The starting design is a 68-residue helical minibinder that lays its second and third helices across the strands and neighbouring loops of an SRCR domain-containing protein from Actinomycetes. All structures and changes in binding described here come from computation, not from measurement.

Target sequence: MNESLPADVADVLAAVLNGDTLAHIALQRQVPHLSVRARCTCGCGTAYFQLDTGKVEAAPTGPGTVVAGEAQLVTEAGECPGEVLVFTQDGYLSWVEVCSWSDDLEVTLAAARHWLRTGS

Starting binder: NRELEETLSFFEEVVEMFRKGKKITKTMKRALARISVLVEFAVNGALHLLPVIKRRLTKLRDLIKKKN

Predicted starting complex, target first:
């Protein structure tokens, strides 16, 4: 486990930013320089990042706050209880957010590790 | 900006539905909080977020209607 990046965050970023686009490739290059500066107090696992922008280039996601990656969560039963969004600020990873649409399943960033489907 | 104004109107509509709801779950509360943060970004110029805001408002509205 990267001691500056918790396992749930690392796994989700790897899965969500696993496209072959220039943006995703550039954002994955940022991950080794990333740390979590804060978590949402609600316990969902949403994580806010800190990154030294002098050590890595901005990704081509555009100015301002942008959704650079997203994935629907799909259970083995085919339910879609939530989603994960990755946000950038001026091309740098800024936060990863888990959002639940289910009261029946515990949808946290840690749980999302098991339900991420990329393109399938 | 017309899209921003429409989105803010929709946001206020959903907030009112939320306030009137008898069965407001933790999921709905968390979703509204997340949408509110995005709305603040959009008001301050992050207009690329408007499609995400509208999609989440639609999901939240539908969830509130389902439970109420």
């Amino acid at each position: 486990m990267n001691e500056s990046l918790p396992a749930d965050v690392a796994d989700v970023l790897a899965a969500v930013l696993n496209g072959d686009t220039l943006a995703h490739i550039a954002l994955q290059r940022q991950v080794p320089h990333l740390s979590v500066r804060a978590r949402c107090t609600c316990g969902c696992g949403t994580a806010y990042f800190q990154l030294d922008t002098g050590k890595v280039e901005a990704a081509p996601t555009g100015p301002g706050t942008v959704v650079a990656g997203e994935a629907q969560l799909v259970t083995e039963a085919g339910e879609c209880p939530g989603e994960v969004l990755v946000f950038t600020q001026d091309g740098y990873l800024s936060w990863v957010e888990v959002c639940s649409w289910s009261d029946d399943l515990e949808v946290t960033l840690a749980a999302a590790r098991h339900w991420l489907r990329t393109g399938s | 900006n017309r899209e921003l104004e429409e989105t803010l109107s929709f946001f206020e509509e959903v907030v009112e539905m939320f306030r009137k709801g008898k069965k407001i779950t933790k999921t709905m509360k968390r979703a509204l909080a997340r949408i509110s943060v995005l709305v603040e970004f959009a008001v301050n110029g992050a207009l690329h977020l408007l499609p995400v805001i509208k999609r989440r408002l639609t999901k939240l509205r539908d969830l509130i209607k389902k439970k109420n």

Binder Thr27, Ala31 and Lys59 gather around target Trp101, while binder Arg34, Arg55 and Arg56 face an acidic patch formed by target Glu70, Glu83 and Glu97. Each variant is compared with the parent sequence, meaning the best design so far, and mutations are always in the binder.

## p.Phe41Glu

Phe41, in helix 2, rests against target Trp95. The p.Phe41Glu mutation yields a binder predicted to grip the target about as firmly as the parent sequence, which stays. Glu41 hydrogen-bonds to target Thr65 and binder His48 reaches that residue's backbone, perhaps offsetting the loss of the aromatic contact and of binder Arg34's salt bridge.

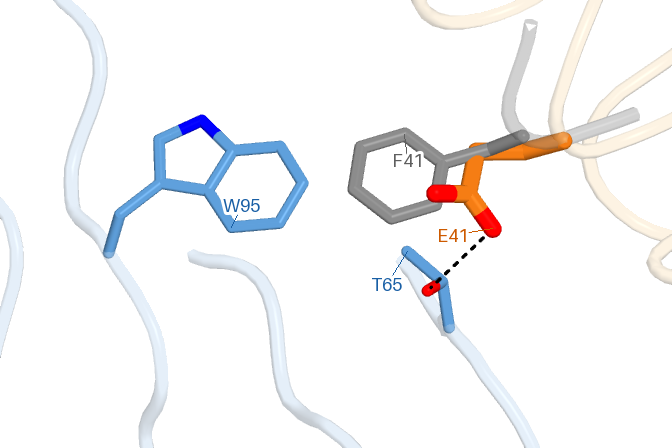
The p.Phe41Glu site, with the old side chain gray, the new one orange, and target Thr65 and Trp95 blue. The close-ups each come from a single predicted structure, whose polar contacts are dashed; only those that persist from model to model count as bonds in the text.

## p.Arg34Ile

Arg34, in helix 2, forms a salt bridge with target Glu97. Introducing p.Arg34Ile is expected to lower affinity, and it is dropped. The variant cannot be placed reliably on the target, so blaming the lost charge is only an inference.

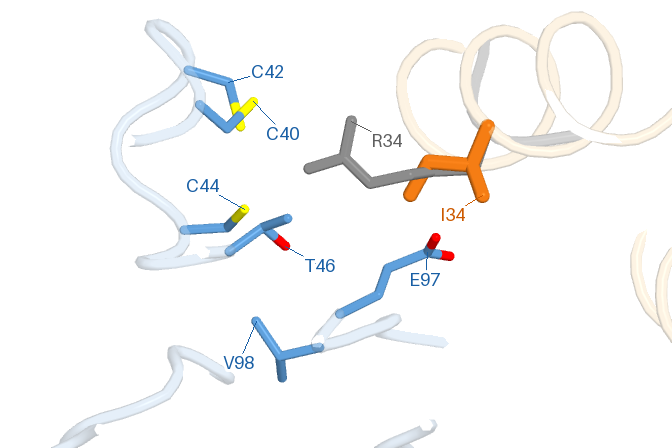
The p.Arg34Ile variant overlaid on the earlier pose, near target Cys42, Thr46 and Glu97.

## p.Arg56Pro

Arg56, in helix 3, pairs with target Glu83 and Glu97 and lies against target Cys99 and Trp101. For p.Arg56Pro, the computed result is a loss of binding relative to the parent sequence. No dependable pose emerges, but proline removes the charge and probably disturbs the helix.

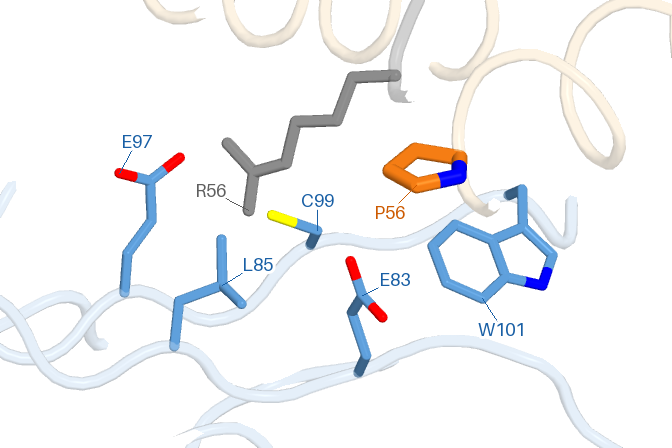
The p.Arg56Pro site with target Glu83, Glu97 and Trp101.

## p.His48Asn

His48, in helix 3, only grazes target Pro63 and Thr65. Consider p.His48Asn, which improves modelled binding and is carried forward. Asn48 hydrogen-bonds to the backbone of target Thr65, suggesting that a compact amide suits this exposed stretch of strand.

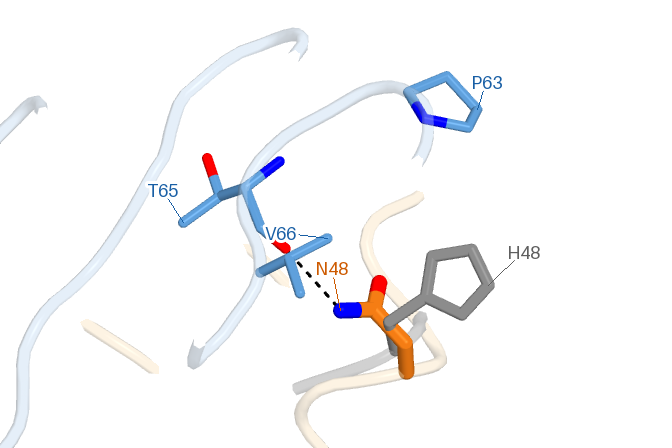
The p.His48Asn site with target Pro63, Thr65 and Val66.

## p.Leu49Phe

Leu49, in helix 3, sits against target Thr65. Should p.Leu49Phe be made, recognition of the target is predicted to deteriorate, so leucine stays. The ring touches target Thr65, Val66, Val67 and Phe87. That broader contact does not explain the loss, though the ring may fit awkwardly.

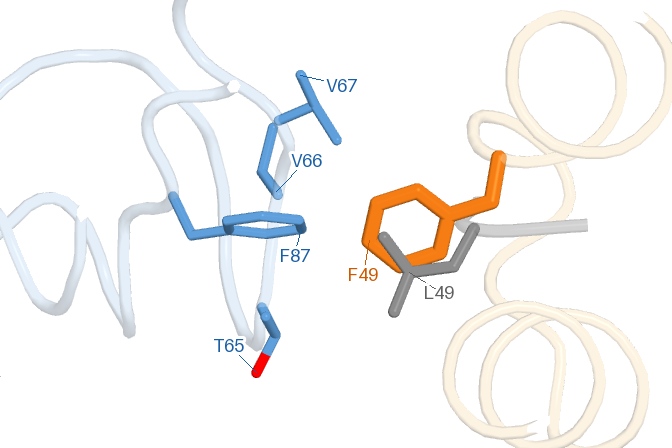
The p.Leu49Phe site with target Thr65, Val66, Val67 and Phe87.

## p.Asn48Met/p.Arg56Val

In helix 3, Asn48 bonds to the target Thr65 backbone, while Arg56 bridges target Glu83 and Glu97 and contacts target Leu85, Cys99 and Trp101. The pair p.Asn48Met/p.Arg56Val yields a binder predicted to hold less firmly than the parent sequence. Met48 merely brushes target Val66, and Val56 keeps only target Trp101. Both mutations remove polar interactions, so either could be responsible.

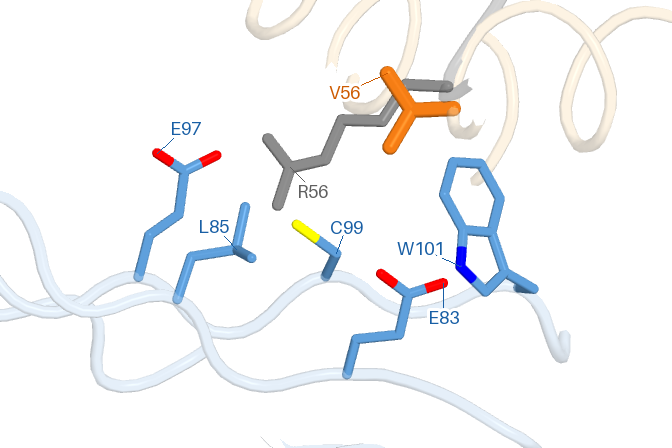
The p.Arg56Val site with target Glu83, Glu97 and Trp101.

## p.Arg34Glu

In the current parent sequence, Arg34 hydrogen-bonds to target Thr46 and lies against target Glu97. Placing p.Arg34Glu in the binder is expected to reduce affinity, and it is not kept. The new carboxylate sits close to target Glu97, making repulsion a likely cause. Binder Thr27 and Arg30 also lose packing contacts.

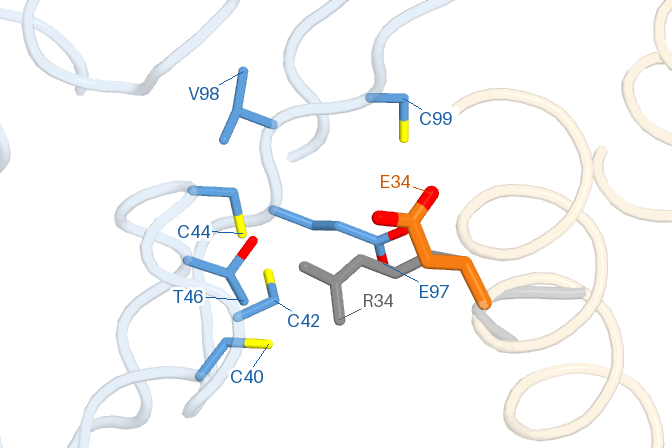
The p.Arg34Glu site with target Cys42, Thr46 and Glu97.

## p.Leu63Met

Leu63, in helix 3, scarcely reaches target Trp101 and Asp103. Computed binding for p.Leu63Met comes out roughly level with the parent sequence, which is retained. Met63 settles against target Trp101 and binder Val52 gains target Leu85, but binder Lys67 loses its salt bridge to target Asp103. These effects may cancel.

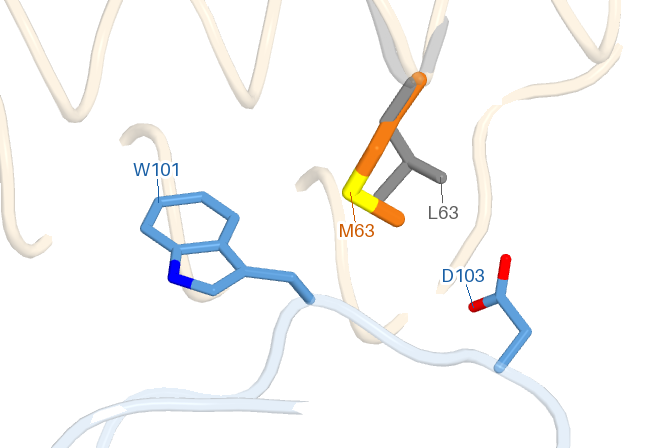
The p.Leu63Met site with target Trp101 and Asp103.

## p.Leu49Tyr/p.Leu63Ala

Leu49 contacts target Thr65, while Leu63 skims target Trp101 and Asp103. Consider p.Leu49Tyr/p.Leu63Ala, which makes predicted binding far worse and is discarded. There is no trustworthy pose to inspect. A poor aromatic fit at position 49 would agree with the phenylalanine result, but the alanine may contribute too.

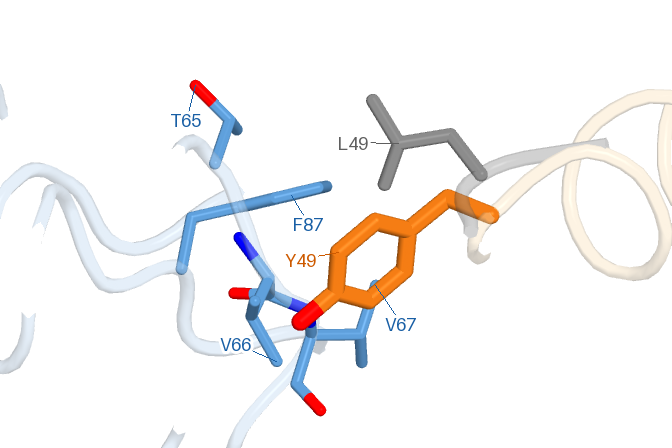
The p.Leu49Tyr site, with the variant overlaid on the earlier pose, near target Thr65, Val67 and Phe87.

## p.Ala31Tyr

Ala31, in helix 2, rests on target Trp101. Should p.Ala31Tyr be made, recognition is expected to weaken, so the parent sequence stands. Tyr31 contacts target Cys99 and Trp101, but binder Arg56 loses its hold on that tryptophan. The large ring may be crowding a useful neighbour.

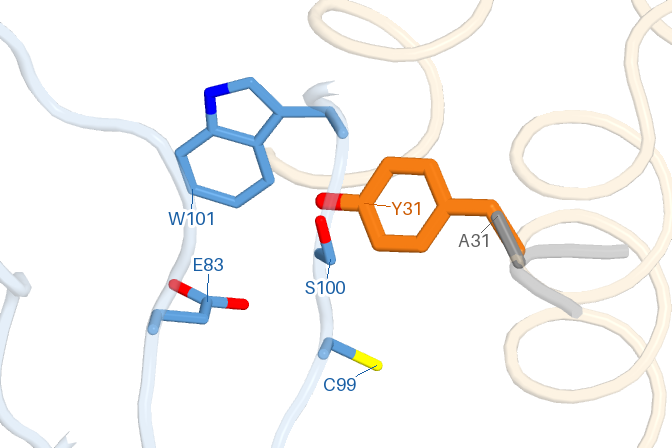
The p.Ala31Tyr site with target Cys99 and Trp101.

## p.Arg30Glu/p.Arg34Lys

In helix 2, Arg30 touches target Cys42, and Arg34 engages target Thr46 and Glu97. The combination p.Arg30Glu/p.Arg34Lys yields a binder predicted to grip more firmly, and it becomes the parent sequence. Glu30 still touches target Cys42, while Lys34 lies along target Glu97 and Cys99 and hydrogen-bonds to the target Val98 backbone. Lysine may fit better while preserving the positive charge, but neither mutation is tested alone, so the credit belongs to the pair.

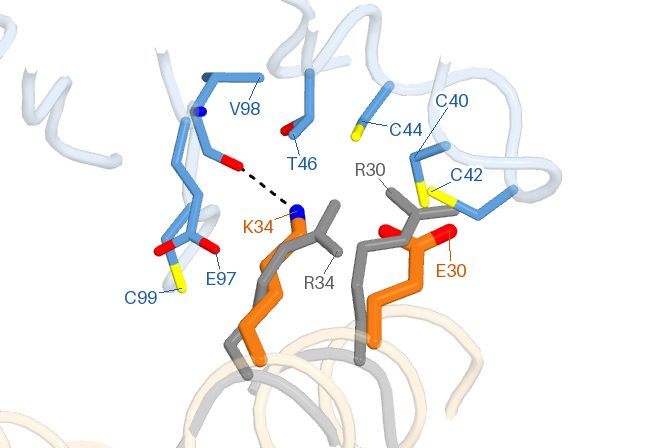
The p.Arg30Glu/p.Arg34Lys sites with target Cys42, Glu97, Val98 and Cys99.

## p.Ala46Thr

Ala46, in the loop between helices 2 and 3, makes only faint contact with target Thr65. The p.Ala46Thr mutation is expected to leave affinity essentially intact and is not adopted. Thr46 sits more snugly against target Thr65, apparently to little effect.

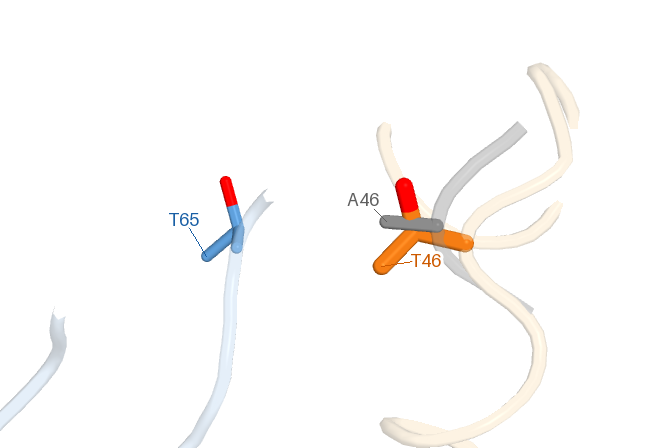
The p.Ala46Thr site with target Thr65.

## p.Lys67Tyr

Lys67, at the end of helix 3, leans on target Asp103. When binding is computed for p.Lys67Tyr, the result is near parity, and lysine stays. Tyr67 hardly reaches the aspartate, which suggests that this peripheral contact contributes little.

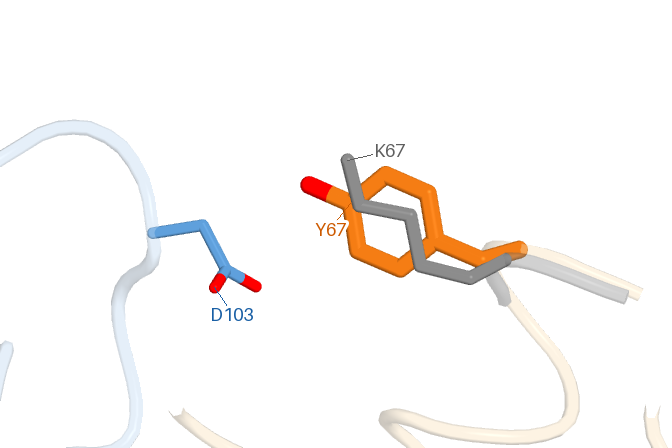
The p.Lys67Tyr site with target Asp103.

## p.Ala31Ile

Ala31 still presents its methyl group to target Trp101. Consider p.Ala31Ile, which strengthens modelled binding and joins the parent sequence. Ile31 keeps the tryptophan contact. Elsewhere, binder Asn48 gains target Val66 and binder Leu49 gains target Phe87, while contacts with target Ser100 and Asp103 are lost. Isoleucine plausibly fills the space better than alanine without the crowding suspected for tyrosine.

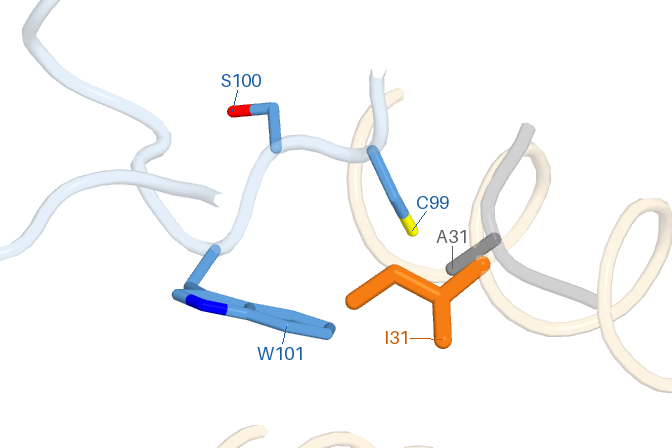
The p.Ala31Ile site with target Cys99, Ser100 and Trp101.

## p.Ala46Glu

Loop residue Ala46 remains just within reach of target Thr65. Should p.Ala46Glu be made, recognition is predicted to continue much as before, so alanine is kept. Glu46 contacts target Gly64 and Thr65 and bonds to the latter's backbone, but binder Asn48 loses target Val66. As with threonine, extra contact here seems to buy little.

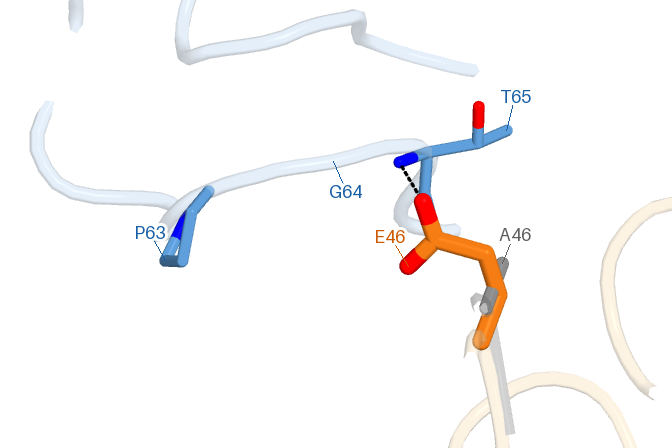
The p.Ala46Glu site with target Pro63, Gly64 and Thr65.

## p.Val52Tyr

Val52, in helix 3, touches target Leu85. The p.Val52Tyr mutation yields a binder predicted to hold more firmly than the parent sequence, and it is kept. Tyr52 spreads across target Val67, Glu70 and Leu85 and hydrogen-bonds to that glutamate. Its ring and hydroxyl probably suit this mixed nonpolar and acidic surface, even though binder Leu49 and Leu63 lose contact with target Phe87 and Trp101, respectively.

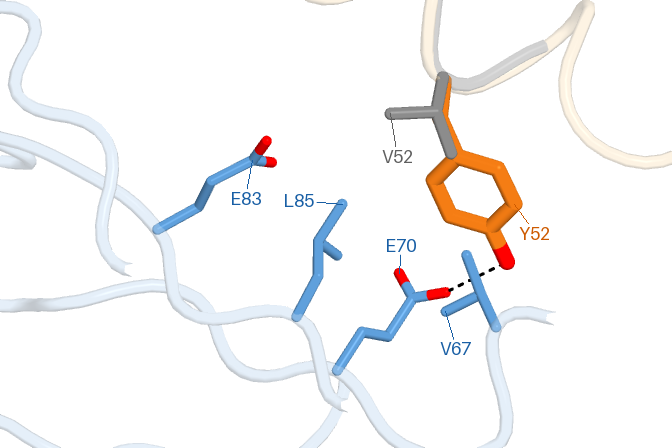
The p.Val52Tyr site with target Val67, Glu70, Glu83 and Leu85.

## The resulting design and what the target favors

The best design overall carries p.Arg30Glu/p.Ala31Ile/p.Arg34Lys/p.His48Asn/p.Val52Tyr. It is predicted to bind far better than the start, with a confidently modelled interface.

Final binder: NRELEETLSFFEEVVEMFRKGKKITKTMKEILAKISVLVEFAVNGALNLLPYIKRRLTKLRDLIKKKN

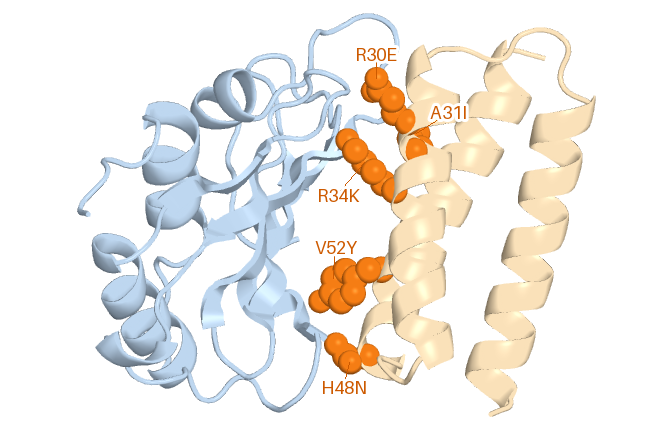
The final complex, with the target pale blue, the binder pale orange, and side chains that differ from the start as orange spheres.

The predictions favor positive side chains facing the target's acidic patch: arginine at binder position 56, and lysine at 34 when accompanied by Glu30. They also favor a medium-sized aliphatic residue at binder position 31 against target Trp101, asparagine at 48 for the target Thr65 backbone, and tyrosine at 52 to span target Val67, Glu70 and Leu85. Binder Thr25, Thr27, Leu38, Arg55 and Lys59 also line the modelled interface but are never varied, while positions 41, 46, 63 and 67 tolerate the single mutations tried without a clear gain.

The predictions argue against an acidic or nonpolar residue at binder position 34, proline at 56, aromatic rings at 31 or 49, and trading the polar side chains at 48 and 56 together for hydrophobic ones.